Engineer: The target is a PF07007 family protein from Pseudomonadota: MKKVLFFSVALMGTAFCYAQENAAHNKDVCPKSMLENIEEVDYDCLDILDGRLEKEVDEQYKILYQRVKNKDTALHGLPASYFNKVRKTWGEYKEQLCSDPTNDTDLKSAADWYILKCSIEQSQAHLKALKRF

The starting nanobody, numbered sequentially along its chain, is: QVQLVESGGGLVQPGGSLRLSCAASGFIISHSDMTWVRQAPGKGPEWIATISIDGDTYYDDSTKGRFTISRDNAKNTLYLQMTSLKPEDTALYYCAKSYGSVDPDDLDLVSYRGPGTQVTVSS

Folding the sequences together gives this model.
């Protein structure tokens, strides 16, 4: 369901009712079942989703970096390099976590599915953490 | 599992051209910032160029206009096209994954460098 909120400086104007809050992080054509069931995977879709999440993470770090440079009171006292180091450390953590190939072949899953699923889920969780600043 | 392997270096005369390649595995190259770095004997590492996730490119002043960074996403490969080579360009060239999108020249923010490929420009 999408809720649409109409705000305007034209207070006497026509109002549209908007549905907002969709599957915001999954607005792409990738159904969530692709993260839950390897049999339903479309790798092009997951590739696109992962790339978009990487861009969103990158954009959040640019925003936070700029706020530190502008001495935003909510970020008072942080050095300019703070978020650069957090991003590097998180990036290295995700690469290591999500690149671990399965070596148990009893229920072997495709390594590509695990890598993309892991990366997508880690990026989604990280975006939530970044937005708390 | 992240691996970067450079190739395409060699001996070239001044004014010549080379194209360096960096084959990536273990991650999707278009989902990260990528950087070329060089290091001459007895010198510290020197940032050359970065291509961002969005495809924006950034260059060191000394090579701007002569070097071009690019990528081929289908081959998961990064390139550095070098032209008008000078003896001062002699160095080991390597690629790295970068996390420094606001500071593309900050080499403290790169990881997973390859072993490099030697470029030698001899008169």
């Amino acid at each position: 369901m999408k809720k649409v909120l109409f705000f305007s400086v034209a207070l006497m104007g026509t109002a549209f009712c908007y549905a907002q809050e969709n599957a915001a992080h999954n607005k792409d054509v990738c159904p969530k079942s692709m993260l839950e069931n390897i049999e339903e995977v479309d790798y092009d879709c997951l590739d696109i989703l992962d790339g978009r999440l990487e861009k969103e993470v990158d954009e959040q770090y640019k925003i936070l970096y700029q706020r530190v440079k502008n001495k935003d009171t909510a970020l008072h006292g942080l050095p300019a390099s703070y978020f650069n180091k957090v991003r590097k450390t998180w990036g290295e953590y995700k690469e290591q976590l999500c690149s671990d190939p399965t070596n148990d072949t009893d229920l072997k899953s495709a390594a590509d599915w695990y890598i993309l699923k892991c990366s997508i889920e880690q990026s989604q969780a990280h975006l939530k953490a970044l937005k708390r600043f | 599992q992240v691996q970067l392997v450079e190739s395409g270096g060699g001996l070239v005369q001044p004014g010549g051209s080379l194209r360096l390649s960096c084959a990536a595995s273990g991650f999707i190259i278009s989902h990260s910032d990528m950087t070329w770095v060089r290091q001459a004997p007895g010198k510290g590492p020197e940032w050359i160029a970065t291509i961002s996730i969005d495809g924006d490119t950034y260059y060191d002043d000394s090579t701007k206009g002569r070097f071009t960074i690019s990528r081929d996403n289908a081959k998961n490969t990064l390139y550095l096209q070098m032209t008008s080579l000078k003896p001062e360009d002699t160095a080991l060239y390597y690629c790295a994954k970068s996390y420094g999108s606001v500071d593309p020249d900050d080499l403290d923010l790169v990881s997973y460098r390859g072993p490099g490929t030697q470029v030698t420009v001899s008169s």

Analyst: All structures and binding outcomes here are computed predictions, not measurements.

Engineer: What does Ile28Thr/Gly100Tyr/Leu109Met do to the nanobody?

Analyst: Predicted binding is improved, and this variant becomes the parent sequence. In CDR1, Ile28 only grazes the target, whereas Thr28 hydrogen-bonds to target Asp47. In CDR3, Gly100 has no lasting contact, while Tyr100 lies against target Asp58, Tyr61, Lys62 and Tyr65. Met109 keeps leucine's contacts with target Asn84 and Lys88 and adds Arg87. The nanobody also shifts, trading hydrogen bonds elsewhere, so no single substitution can take the credit.

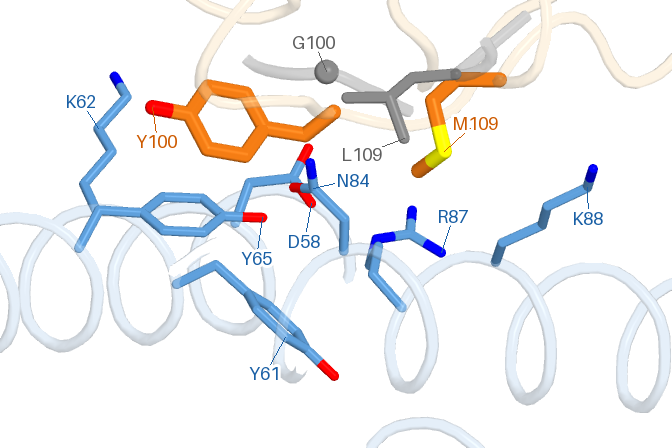
Leu109Met and Gly100Tyr, with old side chains in gray, new ones in orange and target residues, including Tyr61, Tyr65 and Arg87, in blue. These views use one predicted model apiece and draw its polar contacts as dashes; only those that persist from model to model count as bonds in the text.

Engineer: What about Ser101Phe in CDR3?

Analyst: It ranks far lower. Ser101 only brushes target Tyr65 and Asn84, yet phenylalanine leaves no reliably modelled complex. A lightly contacting position may still lack room for a ring.

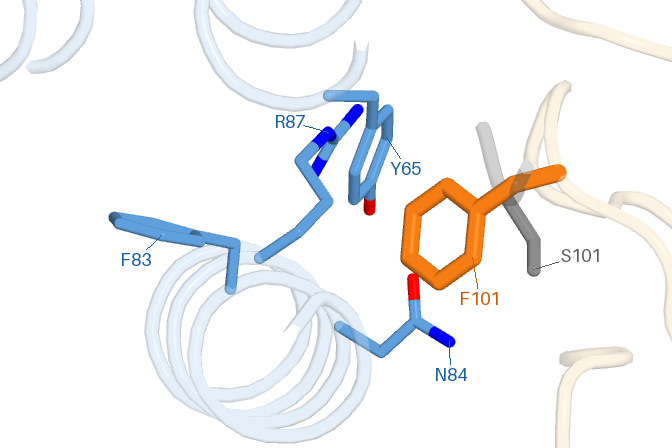
Ser101Phe overlaid on the parent's pose, near target Tyr65, Phe83, Asn84 and Arg87.

Engineer: And Tyr100Ala, next door?

Analyst: Predicted binding is essentially unchanged, and the parent sequence keeps tyrosine. Alanine retains only the contact with target Asp58, while binder Ser101 and Ser111 gain hydrogen bonds to target Asn84 and Glu92, respectively. Either the ring contributes little despite its broad contact, or such gains offset its loss.

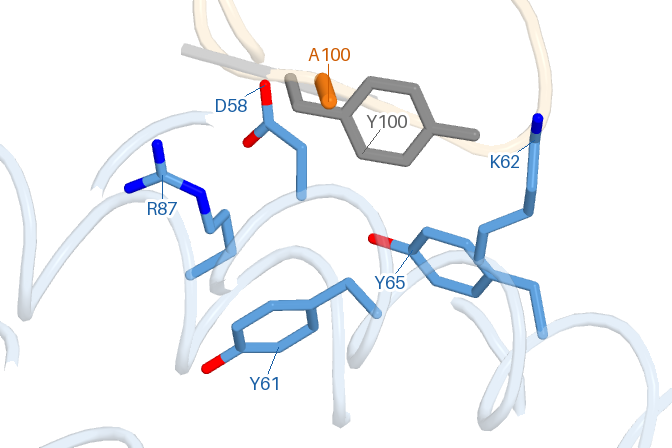
Tyr100Ala beside target Asp58, Tyr61, Lys62 and Tyr65.

Engineer: How does His31Arg/Ile53Arg/Lys97His fare, with a substitution in each CDR?

Analyst: It is a poorer predicted binder and is set aside. Arg31 forms salt bridges with target Asp47 and Asp50, which histidine already contacts. Arg53 gains one with target Asp58 but loses isoleucine's packing against Glu54. His97 gives up lysine's salt bridge to target Glu95. These losses may outweigh the new charge pairs, though their effects cannot be separated.

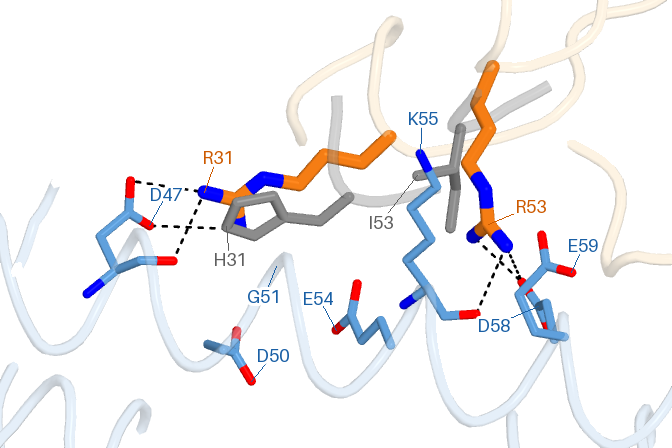
His31Arg and Ile53Arg with target Asp47, Asp50, Glu54, Lys55 and Asp58.

Engineer: What happens with Tyr99Asn in CDR3?

Analyst: Predicted binding is far weaker, with no dependable placement on the target. Tyr99 rests against target Arg87, Lys88, Gly91, Glu92 and Glu95, hydrogen-bonding to Glu95 and the backbone of Gly91 and Glu92. Asparagine can form hydrogen bonds too, but is probably too short to cover this stretch of helix.

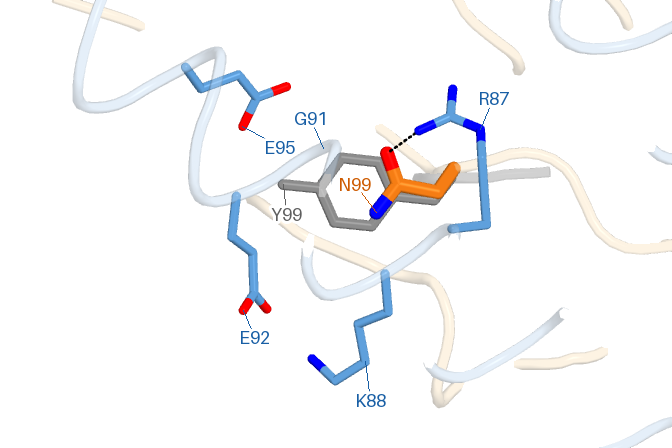
Tyr99Asn with target Arg87, Lys88, Gly91, Glu92 and Glu95.

Engineer: What about Thr28Lys/Asp54Tyr/Asp108Phe?

Analyst: This variant ranks far lower. In the parent sequence, Thr28 hydrogen-bonds to target Asp47, Asp54 in CDR2 pairs with target Lys55 and Lys62, and the Asp108 backbone bonds to target Lys88. The variant's binding geometry is too uncertain to show which substitution hurts.

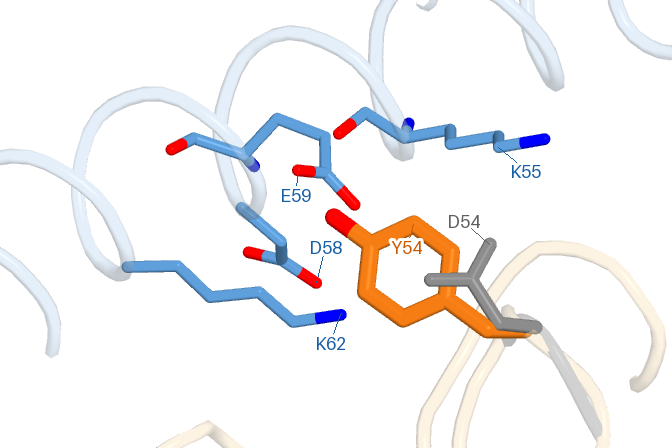
Asp54Tyr overlaid on the parent's pose, near target Lys55, Asp58, Glu59 and Lys62.

Engineer: And Asp54Glu/Tyr100Arg/Ser111Ile?

Analyst: It is predicted to bind much more weakly, and no convincing complex emerges. Glu54 lengthens the acid that pairs with the target's lysines, Arg100 puts a positive charge where tyrosine meets target Lys62, and Ile111 adds bulk where serine skims target Glu95. Any of these could contribute.

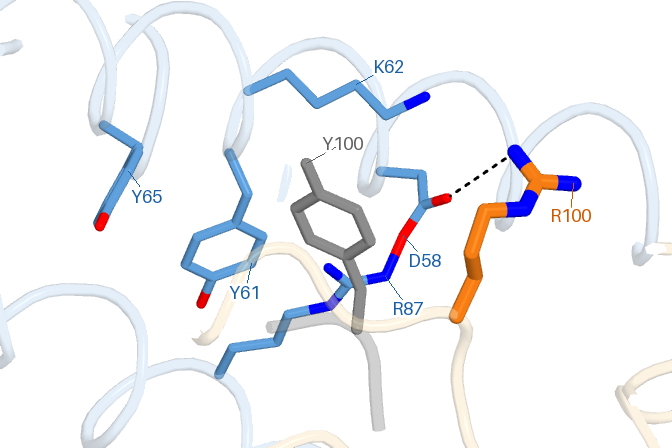
Tyr100Arg with target Asp58, Tyr61, Lys62, Tyr65 and Arg87.

Engineer: How about Tyr100Phe/Val102Ala/Met109Glu, all in CDR3?

Analyst: Predicted binding is sharply reduced, with no trustworthy structure to inspect. Phenylalanine keeps the ring at 100, but alanine trims the valine touching target Tyr65, and glutamate replaces the methionine lying against target Asn84, Arg87 and Lys88. Lost nonpolar packing may matter more than any attraction to those basic residues.

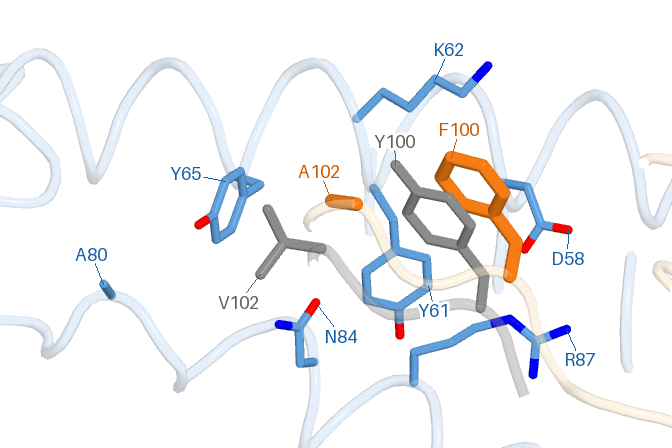
Tyr100Phe and Val102Ala near target Tyr61, Tyr65, Ala80 and Asn84.

Engineer: What does Ser111Arg do alone?

Analyst: It makes a much poorer predicted binder. Ser111 in CDR3 hardly reaches target Glu95, and although arginine could in principle pair with that acid, the variant has no well-defined binding position. The contacts do not explain this result.

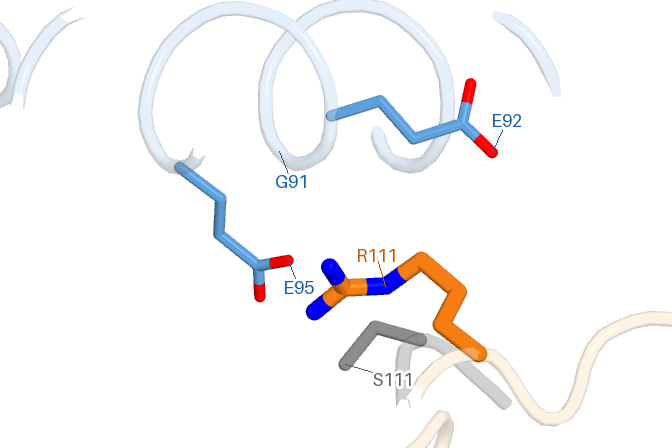
Ser111Arg overlaid on the parent's pose, near target Gly91, Glu92 and Glu95.

Engineer: And Tyr100Gly/Met109Arg/Ser111Ala?

Analyst: That ranks far below the parent sequence and yields no reliable complex. Glycine removes the ring lying against target Tyr61 and Tyr65 and may loosen CDR3, while Arg109 could be repelled by target Arg87 and Lys88. Neither effect can be separated from that of Ala111.

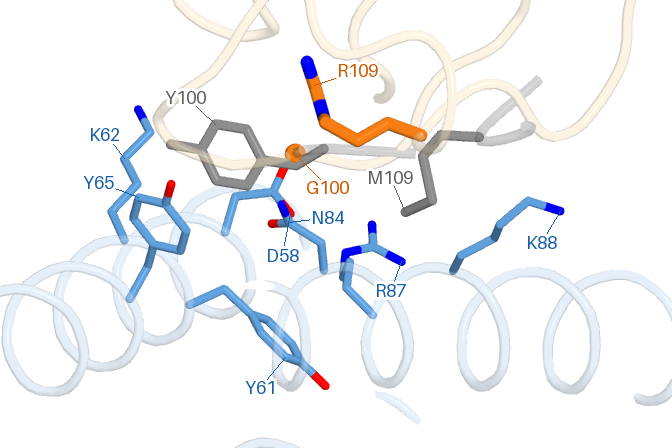
Tyr100Gly and Met109Arg with target Tyr61, Tyr65, Asn84, Arg87 and Lys88.

Engineer: What about Ser101Tyr?

Analyst: Predicted binding is much weaker, and the nanobody's placement is uncertain. Tyrosine offers a hydroxyl, as serine does, so its bulk near target Tyr65 and Asn84 is the likelier problem.

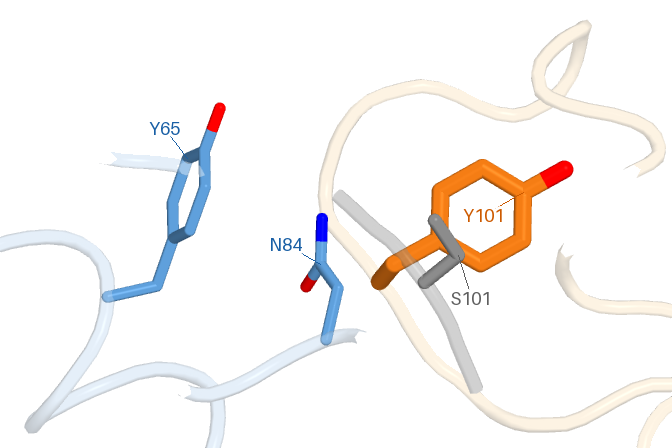
Ser101Tyr beside target Tyr65 and Asn84.

Engineer: How does Asp54Phe fare?

Analyst: It is predicted to bind more tightly and becomes the parent sequence. Asp54 forms salt bridges with target Lys55 and Lys62 but sits close to the like-charged Glu59. Phe54 instead lies across target Lys55, Asp58, Glu59 and Lys62. Relieving repulsion and covering the carbon portions of those side chains plausibly outweighs the lost salt bridges. Binder Ser101 and the Val102 backbone also gain hydrogen bonds to target Asn84, while binder His31 loses one to the target's Asp47 backbone.

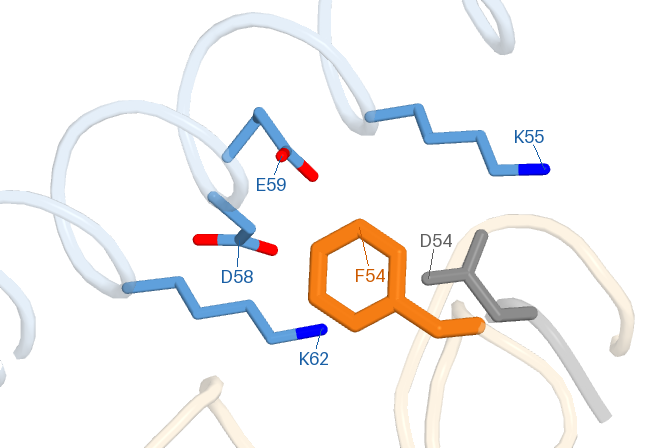
Asp54Phe with target Lys55, Asp58, Glu59 and Lys62.

Engineer: What does Tyr100Gly/Ser101Arg/Asp106Gln do on that background?

Analyst: It ranks much lower, with no credible binding geometry. Parent residues Ser101 and Asp106 both hydrogen-bond to target Asn84, and both are replaced as the ring at 100 disappears. Crowding by Arg101 would fit the earlier results, but is not isolated here.

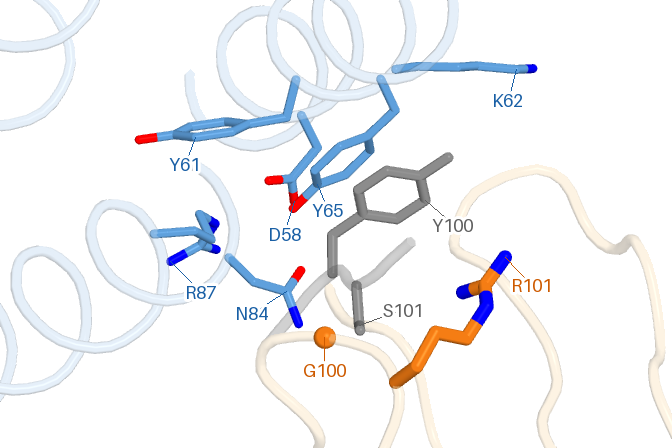
Tyr100Gly and Ser101Arg overlaid on the parent's pose, near target Tyr61, Tyr65, Asn84 and Arg87.

Engineer: And Phe54Trp/Tyr100Lys/Asp108Tyr?

Analyst: Predicted binding is greatly reduced. Trp54 hydrogen-bonds to target Asp58 but keeps phenylalanine's packing only at Lys55. Lys100 forms a salt bridge with target Asp58 while approaching the like-charged Lys62. Tyr108 loses the backbone hydrogen bond to target Lys88. The nanobody shifts, and its Tyr99 loses hydrogen bonds to target Glu92 and Glu95, suggesting that the damage spreads beyond the substituted sites.

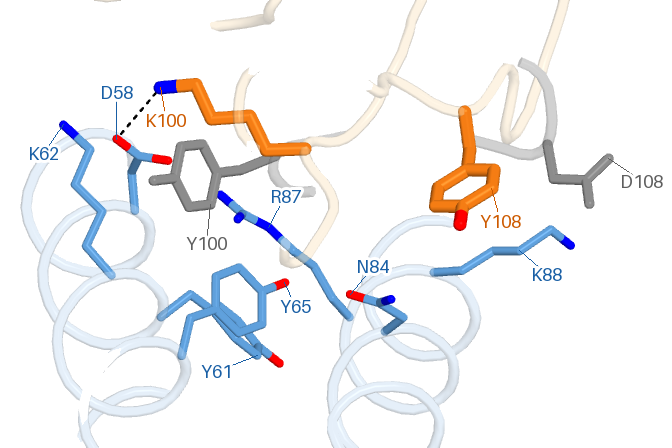
Tyr100Lys and Asp108Tyr with target Asp58, Lys62, Tyr65 and Lys88.

Engineer: What about Ser101Leu?

Analyst: It is a far poorer predicted binder and cannot be placed reliably. Leucine cannot supply serine's side-chain hydrogen bonding near target Asn84, and its size suggests crowding even without a ring.

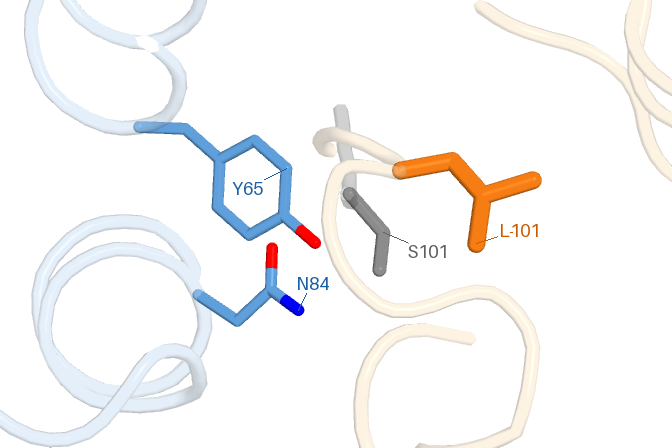
Ser101Leu beside target Tyr65 and Asn84.

Engineer: Which design ranks highest overall?

Analyst: The one carrying Ile28Thr/Asp54Phe/Gly100Tyr/Leu109Met ranks far above the start and has a confidently predicted interface: QVQLVESGGGLVQPGGSLRLSCAASGFTISHSDMTWVRQAPGKGPEWIATISIFGDTYYDDSTKGRFTISRDNAKNTLYLQMTSLKPEDTALYYCAKSYYSVDPDDLDMVSYRGPGTQVTVSS

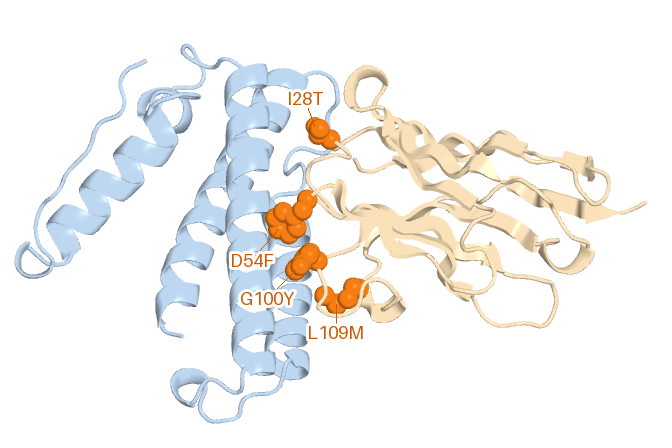
The final complex, with the target in pale blue, the binder in pale orange and side chains that differ from the start as orange spheres.

Engineer: What does this target want from a binder?

Analyst: The predictions favor aromatic rings against its helices at two binder positions: Tyr99 along target Arg87 to Glu95, and Phe54 across target Lys55 to Lys62. Tyrosine and tryptophan at 54 appear only in lower-ranking combinations, so their own merit is unresolved. Position 101 favors a small serine near target Asn84, while 100 accepts tyrosine or alanine.

Supporting contacts include binder Thr28 with target Asp47, binder Lys97 with target Glu95, and binder Met109 against target Asn84, Arg87 and Lys88, though none is tested alone. The predictions argue against bulk at 101, arginine at 111 and shortening Tyr99 to asparagine. Adding charges simply because the target is charged also looks unpromising, since every variant that introduces one ranks lower.